# Side-chain replacements in an antibody Fv designed against ribonuclease VapC

The starting design was an antibody Fv modelled against a largely helical face of the bacterial ribonuclease VapC. All structures and binding outcomes described here were computed predictions, and none was measured.

Target: MIVVVDASVALKWFLRWHPEEADADAAAAILEAVGDGRLQMLQPPHFIAEVAAVLTRVKPDGALQDLDDLGQVDWTVAESSAIYAQAATLAIRLRHHLFDTLYHATSLSTPGAMLVTADDAYFDKAVPEGRIVRLADFALTTE

Starting design: VH: QVQLVQSGAEVKKPGASVKVSCKAFGYTFTFDRVHWVRQAPGQGLEWVGWISINKGDTNYAQKFQGRVTMTRDTSISTAYMELSRLRSDDTAVYYCARKRLLKSGLDIWGQGTMVTVSS VL: DIQMTQSPSSVSASVGDRVTIACRASESVGDRLNWYQQRPGKAPQLLIYAADTLQSGVPSRFSGSGSGTDFTLTINSLQPEDFATYYCQQDGSQSLTFGGGTKLEIK

Modelled complex:
């Protein structure tokens, strides 16, 4: 199965300080499934930079080691003028930031790909467009 | 279950080399690092270095730089540590241990390999 | 390299006691501090990772605290199986380092 994860999901891999943090176990399960080949990650090219921007601000003491850890995960990078055009269309129509809609456009560009997000505000706007699921509702399947 | 099984005890003379193996069972992840940690008799734990299983890149403690080589063979799920130009103070139990990607800590350890260097 | 200073180097205690072990890093490691238990003749076992998170299967009488440079392991009701050597270890840089160890002995 092909998944696109946005920064809201990936940051749960590193910012897991509170036992009550929602969906931290669901985010960890995605990473485990990528590691054992049940999932394949597809990402826009700005993914690492967005994660790094948060980590360097929120936890500067551990950010470099966290980015080294993230750099060991394998994913396919997708970039095309069609993806940018669709991301821009989503951003205008949904009145949402382009860097967030790039993840969604990346999932829409590849048959069978799904955006997994922990950003409920974006999910609520974008669910009619398809190919998006909340992290809390994401289930690992073999179909 | 993931289990790390190491090669048997070695007795070496000063100036020789030793190569210790660490075989993973129940292991399907490619993102882990295998760390090597040694313990001289009656002493504490000393980190030797790590190897990334998927990429094969390494990082060695400065003390061992130039004398240690870590390799892996992914086809048989085995990591290796080779220590050259052995000295009597290299006598120790050598452990391999797994560090999972994005999880802290060395969560699974091999049983240890005693390496004895005697003049 | 980041140096880890562990204290005390040894402690004598009785079953049921509360024991506290300290670990200090020479520079900040954030929360990237782990604790291990080593029983005589055995490989070390992970107790706590990320400063305060119990490894699966570790009894709740163990707890960890701290961040940055100062960390503490606490055993709240010492059991006979807890008499072992304890090590802290940082992974806040690419080079890992261990503390010198704390031997916990029966009084």
């Amino acid at each position: 199965m092909i998944v696109v994860v946005d920064a809201s999901v990936a940051l749960k891999w590193f910012l897991r300080w509170h036992p009550e943090e929602a969906d931290a176990d669901a985010a960890a399960a995605i990473l485990e499934a990528v590691g054992d080949g049940r999932l394949q990650m597809l990402q826009p090219p700005h993914f690492i930079a967005e994660v790094a921007a948060v980590l360097t601000r929120v936890k500067p003491d551990g950010a470099l080691q966290d980015l080294d850890d993230l750099g060991q995960v394998d994913w396919t990078v997708a970039e095309s003028s069609a993806i940018y055009a669709q991301a821009a269309t989503l951003a205008i129509r949904l009145r949402h930031h382009l860097f967030d809609t790039l993840y969604h456009a990346t999932s829409l560009s590849t048959p069978g790909a799904m955006l997994v997000t922990a950003d409920d505000a974006y999910f609520d706007k974008a669910v009619p467009e398809g190919r998006i699921v909340r992290l809390a509702d994401f289930a690992l399947t073999t179909e | 279950q993931v289990q790390l099984v190491q090669s048997g005890a070695e007795v070496k003379k000063p100036g020789a080399s030793v190569k210790v193996s660490c075989k993973a069972f129940g292991y399907t992840f490619t993102f882990d690092r295998v760390h090597w940690v040694r313990q001289a008799p009656g002493q504490g734990l000393e980190w030797v270095g790590w190897i990334s299983i998927n990429k094969g890149d390494t990082n060695y403690a400065q003390k061992f730089q130039g004398r240690v080589t870590m390799t892996r063979d992914t086809s048989i799920s085995t990591a290796y540590m080779e220590l050259s130009r052995l000295r009597s103070d290299d006598t120790a139990v050598y452990y391999c241990a797994r560090k999972r990607l994005l999880k802290s800590g060395l969560d699974i350890w091999g049983q240890g390999t005693m390496v004895t260097v005697s003049s | 390299d980041i140096q880890m200073t562990q204290s005390p180097s040894s402690v004598s205690a009785s079953v049921g006691d509360r024991v506290t072990i300290a670990c200090r890093a020479s520079e900040s490691v954030g929360d990237r501090l782990n604790w291990y238990q080593q029983r005589p003749g055995k490989a070390p076992q992970l107790l706590i990772y990320a400063a305060d998170t119990l490894q699966s299967g570790v009894p709740s009488r163990f707890s960890g605290s701290g961040s940055g440079t100062d960390f503490t392991l606490t055993i709240n009701s010492l059991q006979p199986e807890d008499f072992a050597t304890y090590y802290c270890q940082q992974d806040g840089s690419q080079s890992l380092t261990f503390g010198g160890g704390t031997k916990l002995e029966i009084k």

Residues were numbered sequentially along each chain. Heavy-chain Leu101 and Leu102, in CDR-H3, covered a hydrophobic patch formed by target Trp13, Phe14, Leu31 and Val73, while heavy-chain Phe31 lay against target Val34, Gly35 and Gln72 through Asp74. Heavy-chain Arg33 formed a salt bridge with target Asp68, and light-chain Arg32 paired with target Asp66 and Asp69. This design was the first reference, the running best against which each trial was compared.

## Trial 1

Glycine in place of heavy-chain Asn54, asparagine in place of Lys99 and valine in place of Leu101 were together neither favored nor disfavored by the calculation. Position 54 lost its hydrogen bond to the target Gln72 backbone, but valine still touched target Leu31. Heavy-chain Arg33 gained a salt bridge with target Asp69, and heavy-chain Leu102 reached target Leu70 and Val73, perhaps compensating.

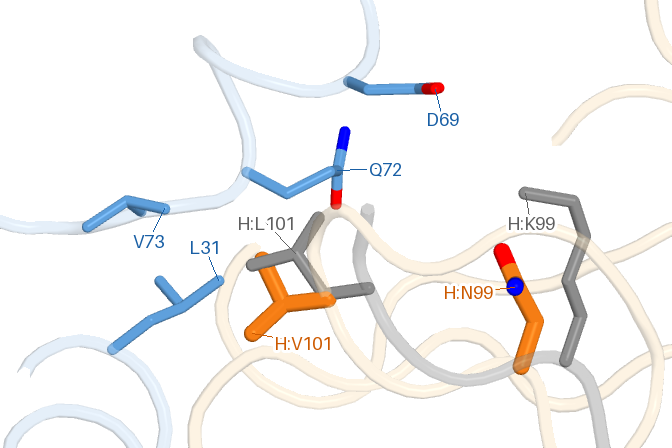
Heavy-chain Val101 and Asn99 (orange) in place of leucine and lysine (gray), with target Leu31, Asp69, Gln72 and Val73 (blue). The close-ups each come from a single predicted structure, whose polar contacts are dashed; the text counts only contacts that most of the models share.

## Trial 2

Alanine in place of heavy-chain Ser52, asparagine in place of Lys99 and isoleucine in place of Leu101 left the prediction about level. Isoleucine preserved the hydrophobic contacts with target Leu31 and Val73. The hydrogen bond from heavy-chain Asn54 again disappeared without net cost.

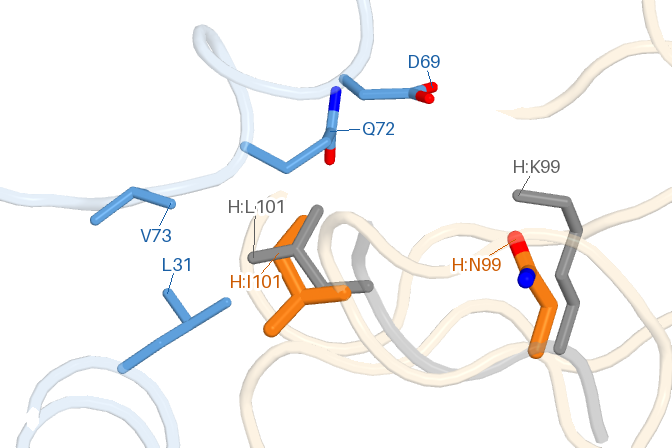
Heavy-chain replacements Ile101 and Asn99, with target Leu31, Asp69, Gln72 and Val73.

## Trial 3

Aspartate in place of heavy-chain Asn54, with isoleucine in place of light-chain Gly30 and glutamate in place of light-chain Asp91, was strongly disfavored by the calculation. No reliable binding geometry emerged. Added negative charge may have suited this acidic surface poorly, although no replacement was tested alone.

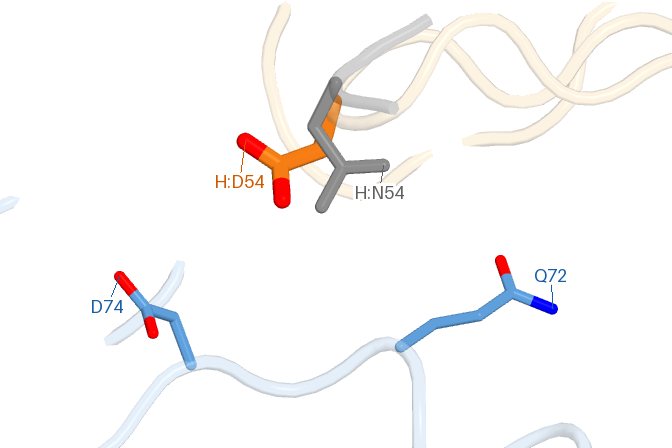
Heavy-chain replacement Asp54, with target Gln72 and Asp74.

## Trial 4

With serine in place of heavy-chain Arg33, tyrosine in place of light-chain Gly92 and aspartate in place of light-chain Ser93, the design was heavily disfavored. The Fv could not be placed with confidence. Removing the arginine that paired with target Asp68, while adding a carboxylate, plausibly spoiled the charge match.

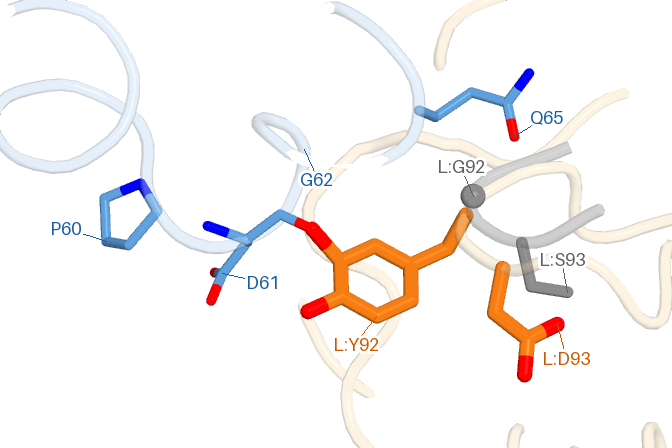
Light-chain replacements Tyr92 and Asp93, with target Pro60, Asp61, Gly62 and Gln65.

## Trial 5

Leucine in place of heavy-chain Thr28, histidine in place of Asn54 and threonine in place of Lys55 were disfavored by a wide margin. The original residues had touched target Asp36 and hydrogen-bonded to the target backbone at Gln72 and Gly71, respectively. The new complex was too uncertain to show which change mattered.

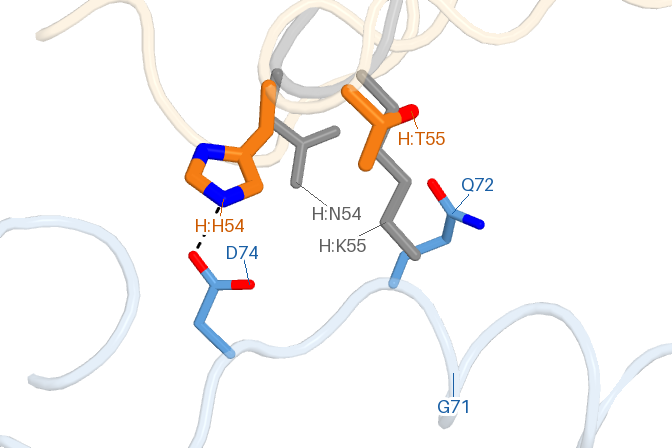
Heavy-chain replacements His54 and Thr55, with target Gly71, Gln72 and Asp74.

## Trial 6

Glycine in place of heavy-chain Ser52, proline in place of Asn54 and asparagine in place of Leu101 made little difference to the calculation. Neither glycine nor proline held a steady contact, and asparagine only grazed target Ala28, Leu31 and Glu32. A new salt bridge between light-chain Asp31 and target Lys59 may have offset the lost packing.

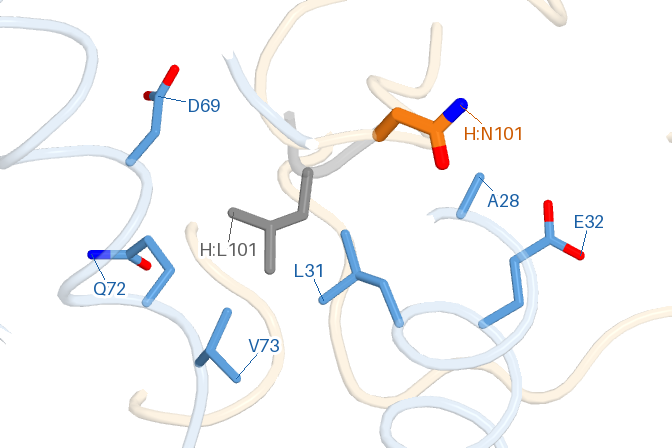
Heavy-chain replacement Asn101, with target Ala28, Leu31, Glu32, Asp69 and Val73.

## Trial 7

Arginine in place of heavy-chain Thr28 was neither favored nor disfavored. It kept the contact with target Asp36 and added a hydrogen bond to that residue's backbone, a gain possibly cancelled by the cost of ordering a flexible side chain.

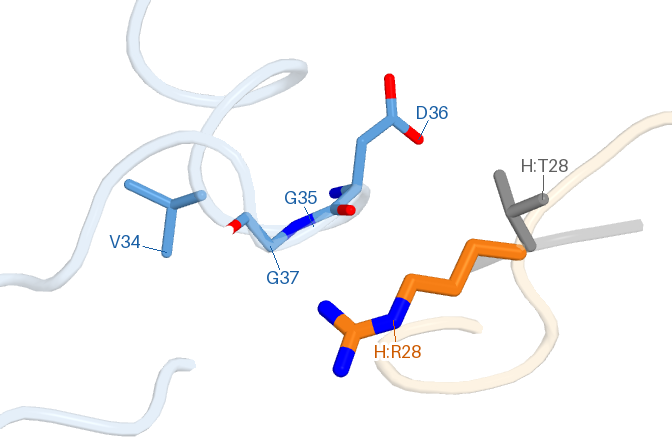
Heavy-chain replacement Arg28, with target Val34, Gly35, Asp36 and Gly37.

## Trial 8

Threonine in place of light-chain Gln94 came out even with the reference. The backbone hydrogen bond with target Gln65 persisted, suggesting that it depended little on this side chain.

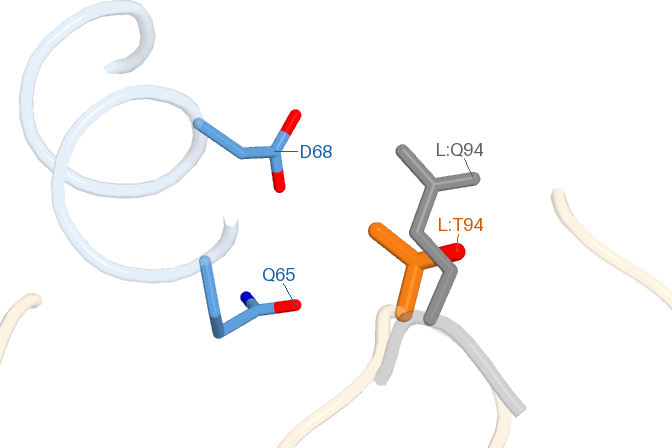
Light-chain replacement Thr94, with target Gln65 and Asp68.

## Trial 9

Tryptophan in place of heavy-chain Lys103 drew no preference from the calculation. Lysine had made no lasting contact, whereas the indole rested against target Trp13, Arg16 and Ala28. The contacts did not explain why this brought no benefit.

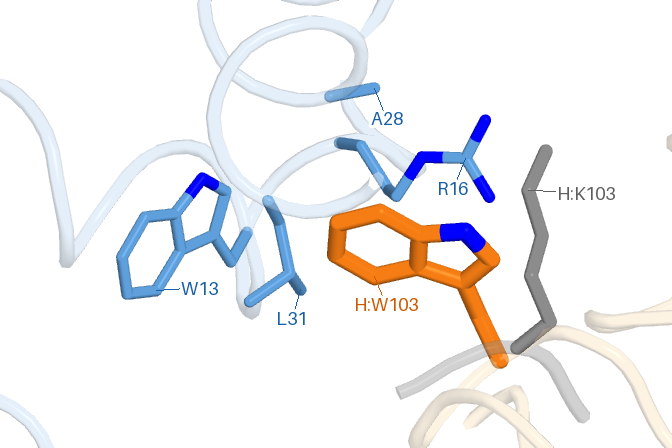
Heavy-chain replacement Trp103, with target Trp13, Arg16, Ala28 and Leu31.

## Trial 10

Lysine in place of heavy-chain Arg100 was essentially neutral, and the starting design remained the reference. Lysine formed a salt bridge with target Glu32 where arginine had no steady partner. The cost of desolvating both charges may have balanced their attraction.

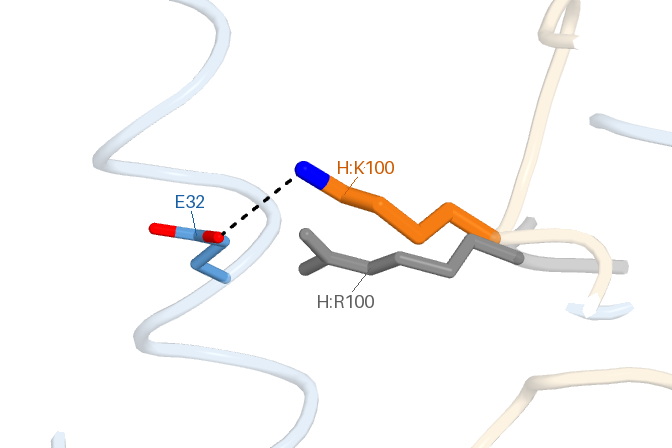
Heavy-chain replacement Lys100, with target Glu32.

## Trial 11

Phenylalanine in place of heavy-chain Leu102 was favored by the calculation, and this design became the reference. The ring kept leucine's contacts with target Trp13, Phe14, Leu31 and Asp69 and extended to Leu70 and Val73. Target Asp69 gained a backbone hydrogen bond with the new residue and a salt bridge with heavy-chain Arg33, but lost its bridge with light-chain Arg32.

Leucine had also reached target Leu70 and Val73 in trials 1 and 2 without net benefit. The advantage therefore probably owed something to how the larger, flat ring fitted beside the target's aromatic residues.

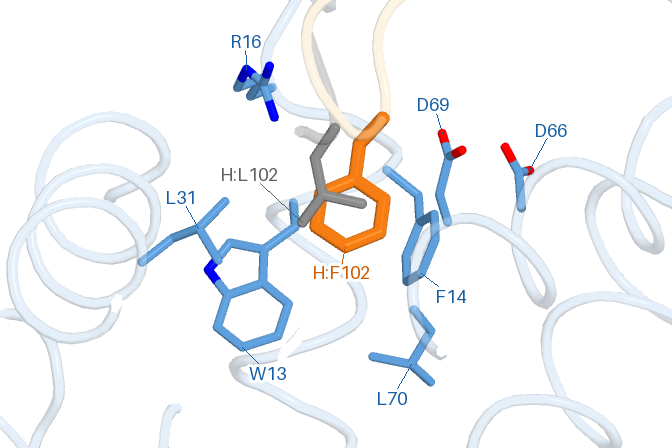
Heavy-chain replacement Phe102, with target Trp13, Phe14, Leu31, Asp69 and Leu70.

## Trial 12

Proline in place of heavy-chain Asn54, threonine in place of heavy-chain Phe102 and tyrosine in place of light-chain Arg32 were strongly disfavored. Threonine touched target Trp13, Ala28 and Leu31 but gave up Phe14, Asp69, Leu70 and Val73. Tyrosine exchanged the salt bridge with target Asp66 for hydrogen bonds to that residue and target Lys59. Since the proline had been tolerated in trial 6, these two changes were the likelier causes.

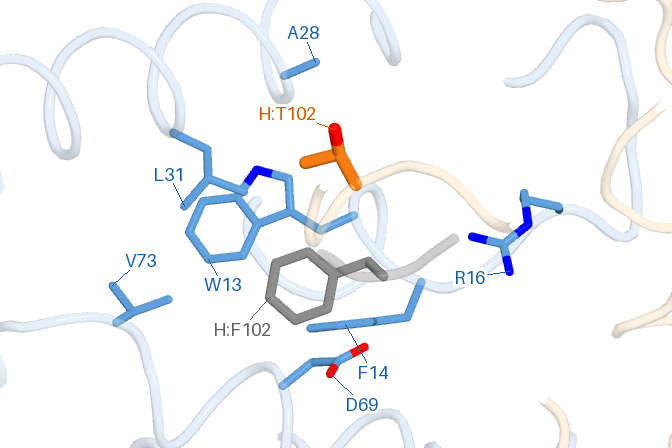
Heavy-chain replacement Thr102, with target Trp13, Phe14, Ala28, Leu31 and Asp69.

## Trial 13

Arginine in place of heavy-chain Lys99, proline in place of heavy-chain Ser104 and tyrosine in place of light-chain Gly92 were favored by the calculation, and all three passed into the reference. Arginine retained the salt bridge that lysine had by then formed with target Asp69. Tyrosine made a backbone hydrogen bond with target Gln65, where glycine had no steady contact. Proline, like serine, did not engage the target but may have stiffened CDR-H3. Their contributions could not be separated.

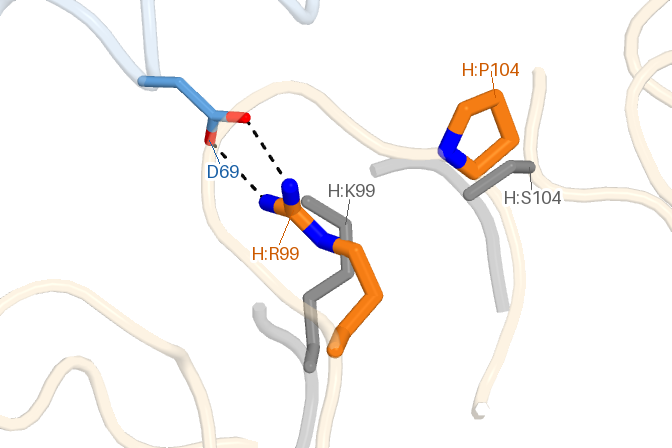
Heavy-chain replacements Arg99 and Pro104, with target Asp69.

## Trial 14

Proline in place of heavy-chain Phe102 was disfavored by the calculation. Its small ring met target Trp13, Ala28 and Leu31 but no longer reached Phe14, Asp69 or Leu70. The backbone hydrogen bond with target Asp69 also vanished, consistent with proline's lack of an amide hydrogen.

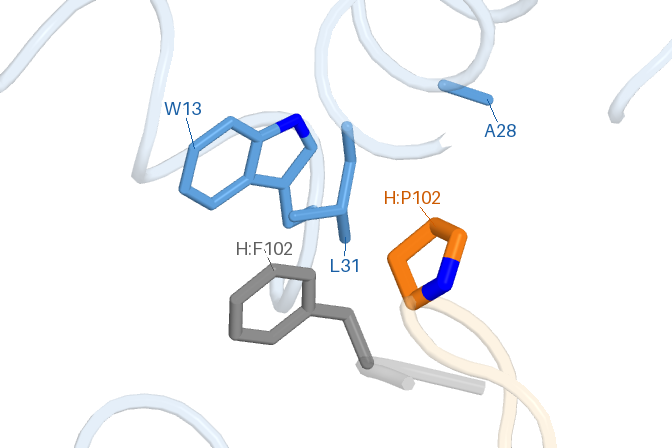
Heavy-chain replacement Pro102, with the previous binder overlaid on the new pose beside target Trp13, Ala28 and Leu31.

## Trial 15

With arginine in place of heavy-chain Lys55, isoleucine in place of heavy-chain Phe102 and serine in place of light-chain Asp31, the design was disfavored. Arginine kept lysine's contacts with target Gln72 and Asp74, while serine lost a backbone hydrogen bond with target Asp61. Isoleucine retained the hydrogen bond with target Asp69 but ceased to pack against that residue or target Leu70. Poorer filling of the patch was a plausible cause, though not an isolated one.

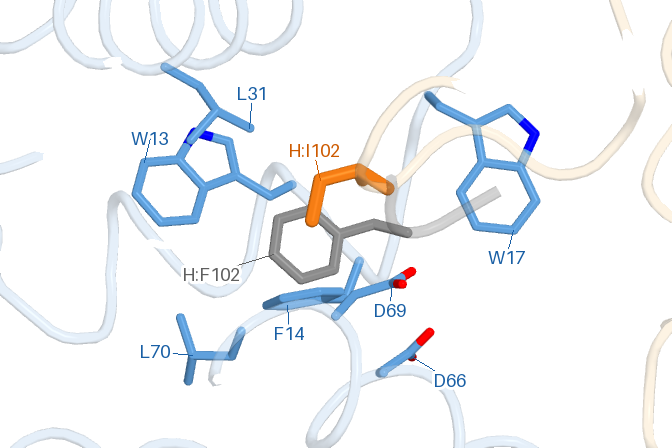
Heavy-chain replacement Ile102, with target Trp13, Phe14, Leu31, Asp69 and Leu70.

## Trial 16

Asparagine in place of heavy-chain Asp57 left the outcome about the same. Both residues merely brushed target Gln72, so this charge was probably too peripheral to matter.

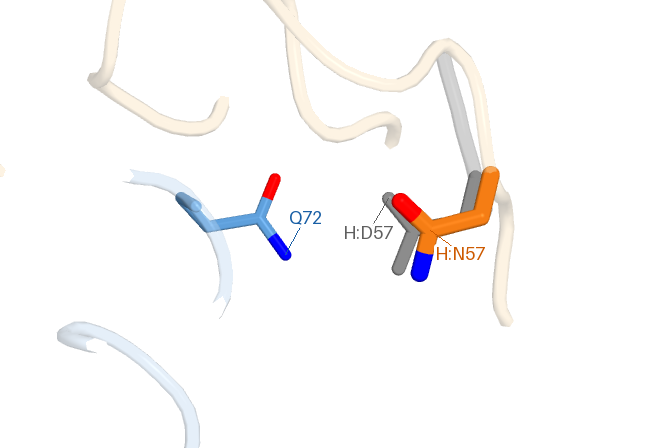
Heavy-chain replacement Asn57, with target Gln72.

## Trial 17

Aspartate in place of heavy-chain Thr28, threonine in place of light-chain Asp91 and arginine in place of light-chain Tyr92 were neither favored nor disfavored, and were not kept. Aspartate loosened the contact with target Gly35 and Asp36. Target Gln65 lost its hydrogen bond with light-chain position 92 but gained one with light-chain Arg32, perhaps an even exchange.

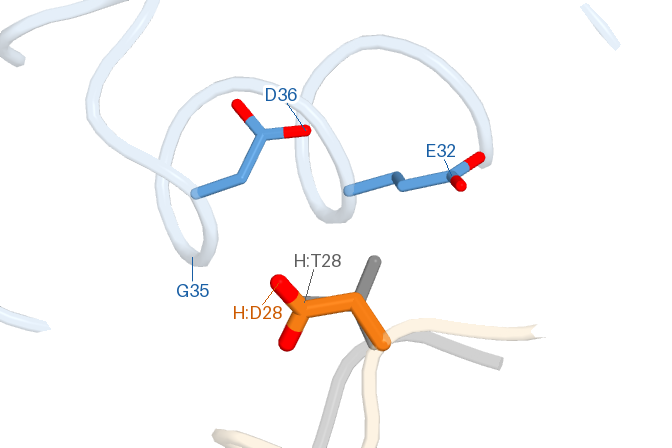
Heavy-chain replacement Asp28, with target Glu32, Gly35 and Asp36.

## The final design and what the target prefers

The best design, from trial 13, carried heavy-chain Arg99, Phe102 and Pro104 and light-chain Tyr92. The calculation strongly favored it over the start and predicted its interface with confidence.

Final design: VH: QVQLVQSGAEVKKPGASVKVSCKAFGYTFTFDRVHWVRQAPGQGLEWVGWISINKGDTNYAQKFQGRVTMTRDTSISTAYMELSRLRSDDTAVYYCARRRLFKPGLDIWGQGTMVTVSS VL: DIQMTQSPSSVSASVGDRVTIACRASESVGDRLNWYQQRPGKAPQLLIYAADTLQSGVPSRFSGSGSGTDFTLTINSLQPEDFATYYCQQDYSQSLTFGGGTKLEIK

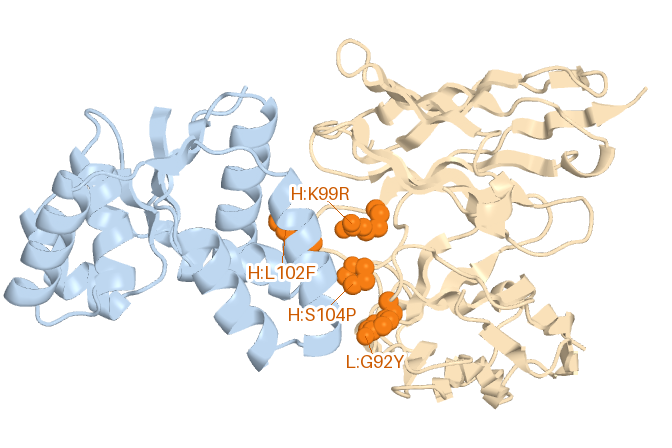
The final complex, with the target pale blue, the binder pale orange and side chains that differ from the start as orange spheres.

The predictions favored a hydrophobic anchor flanked by positive charge. Phenylalanine was the best residue tried at heavy-chain position 102, against target Trp13, Phe14, Leu31 and Leu70, with heavy-chain Leu101 and the untested heavy-chain Phe31 packed nearby. Heavy-chain Arg33, Arg99 and Lys55 met the acidic stretch of target Asp68, Asp69 and Asp74, while light-chain Arg32 and Tyr92 engaged target Gln65. Heavy-chain positions 28, 54 and 101 each tolerated varied side chains, and extra contacts from heavy-chain positions 28, 100 or 103 brought no predicted gain.

The predictions argued against a smaller, non-aromatic residue at heavy-chain position 102. More tentatively, because the evidence came from combined replacements, they favored keeping heavy-chain Arg33 and Lys55 and light-chain Arg32, and avoiding new carboxylates facing the target between Asp61 and Asp74.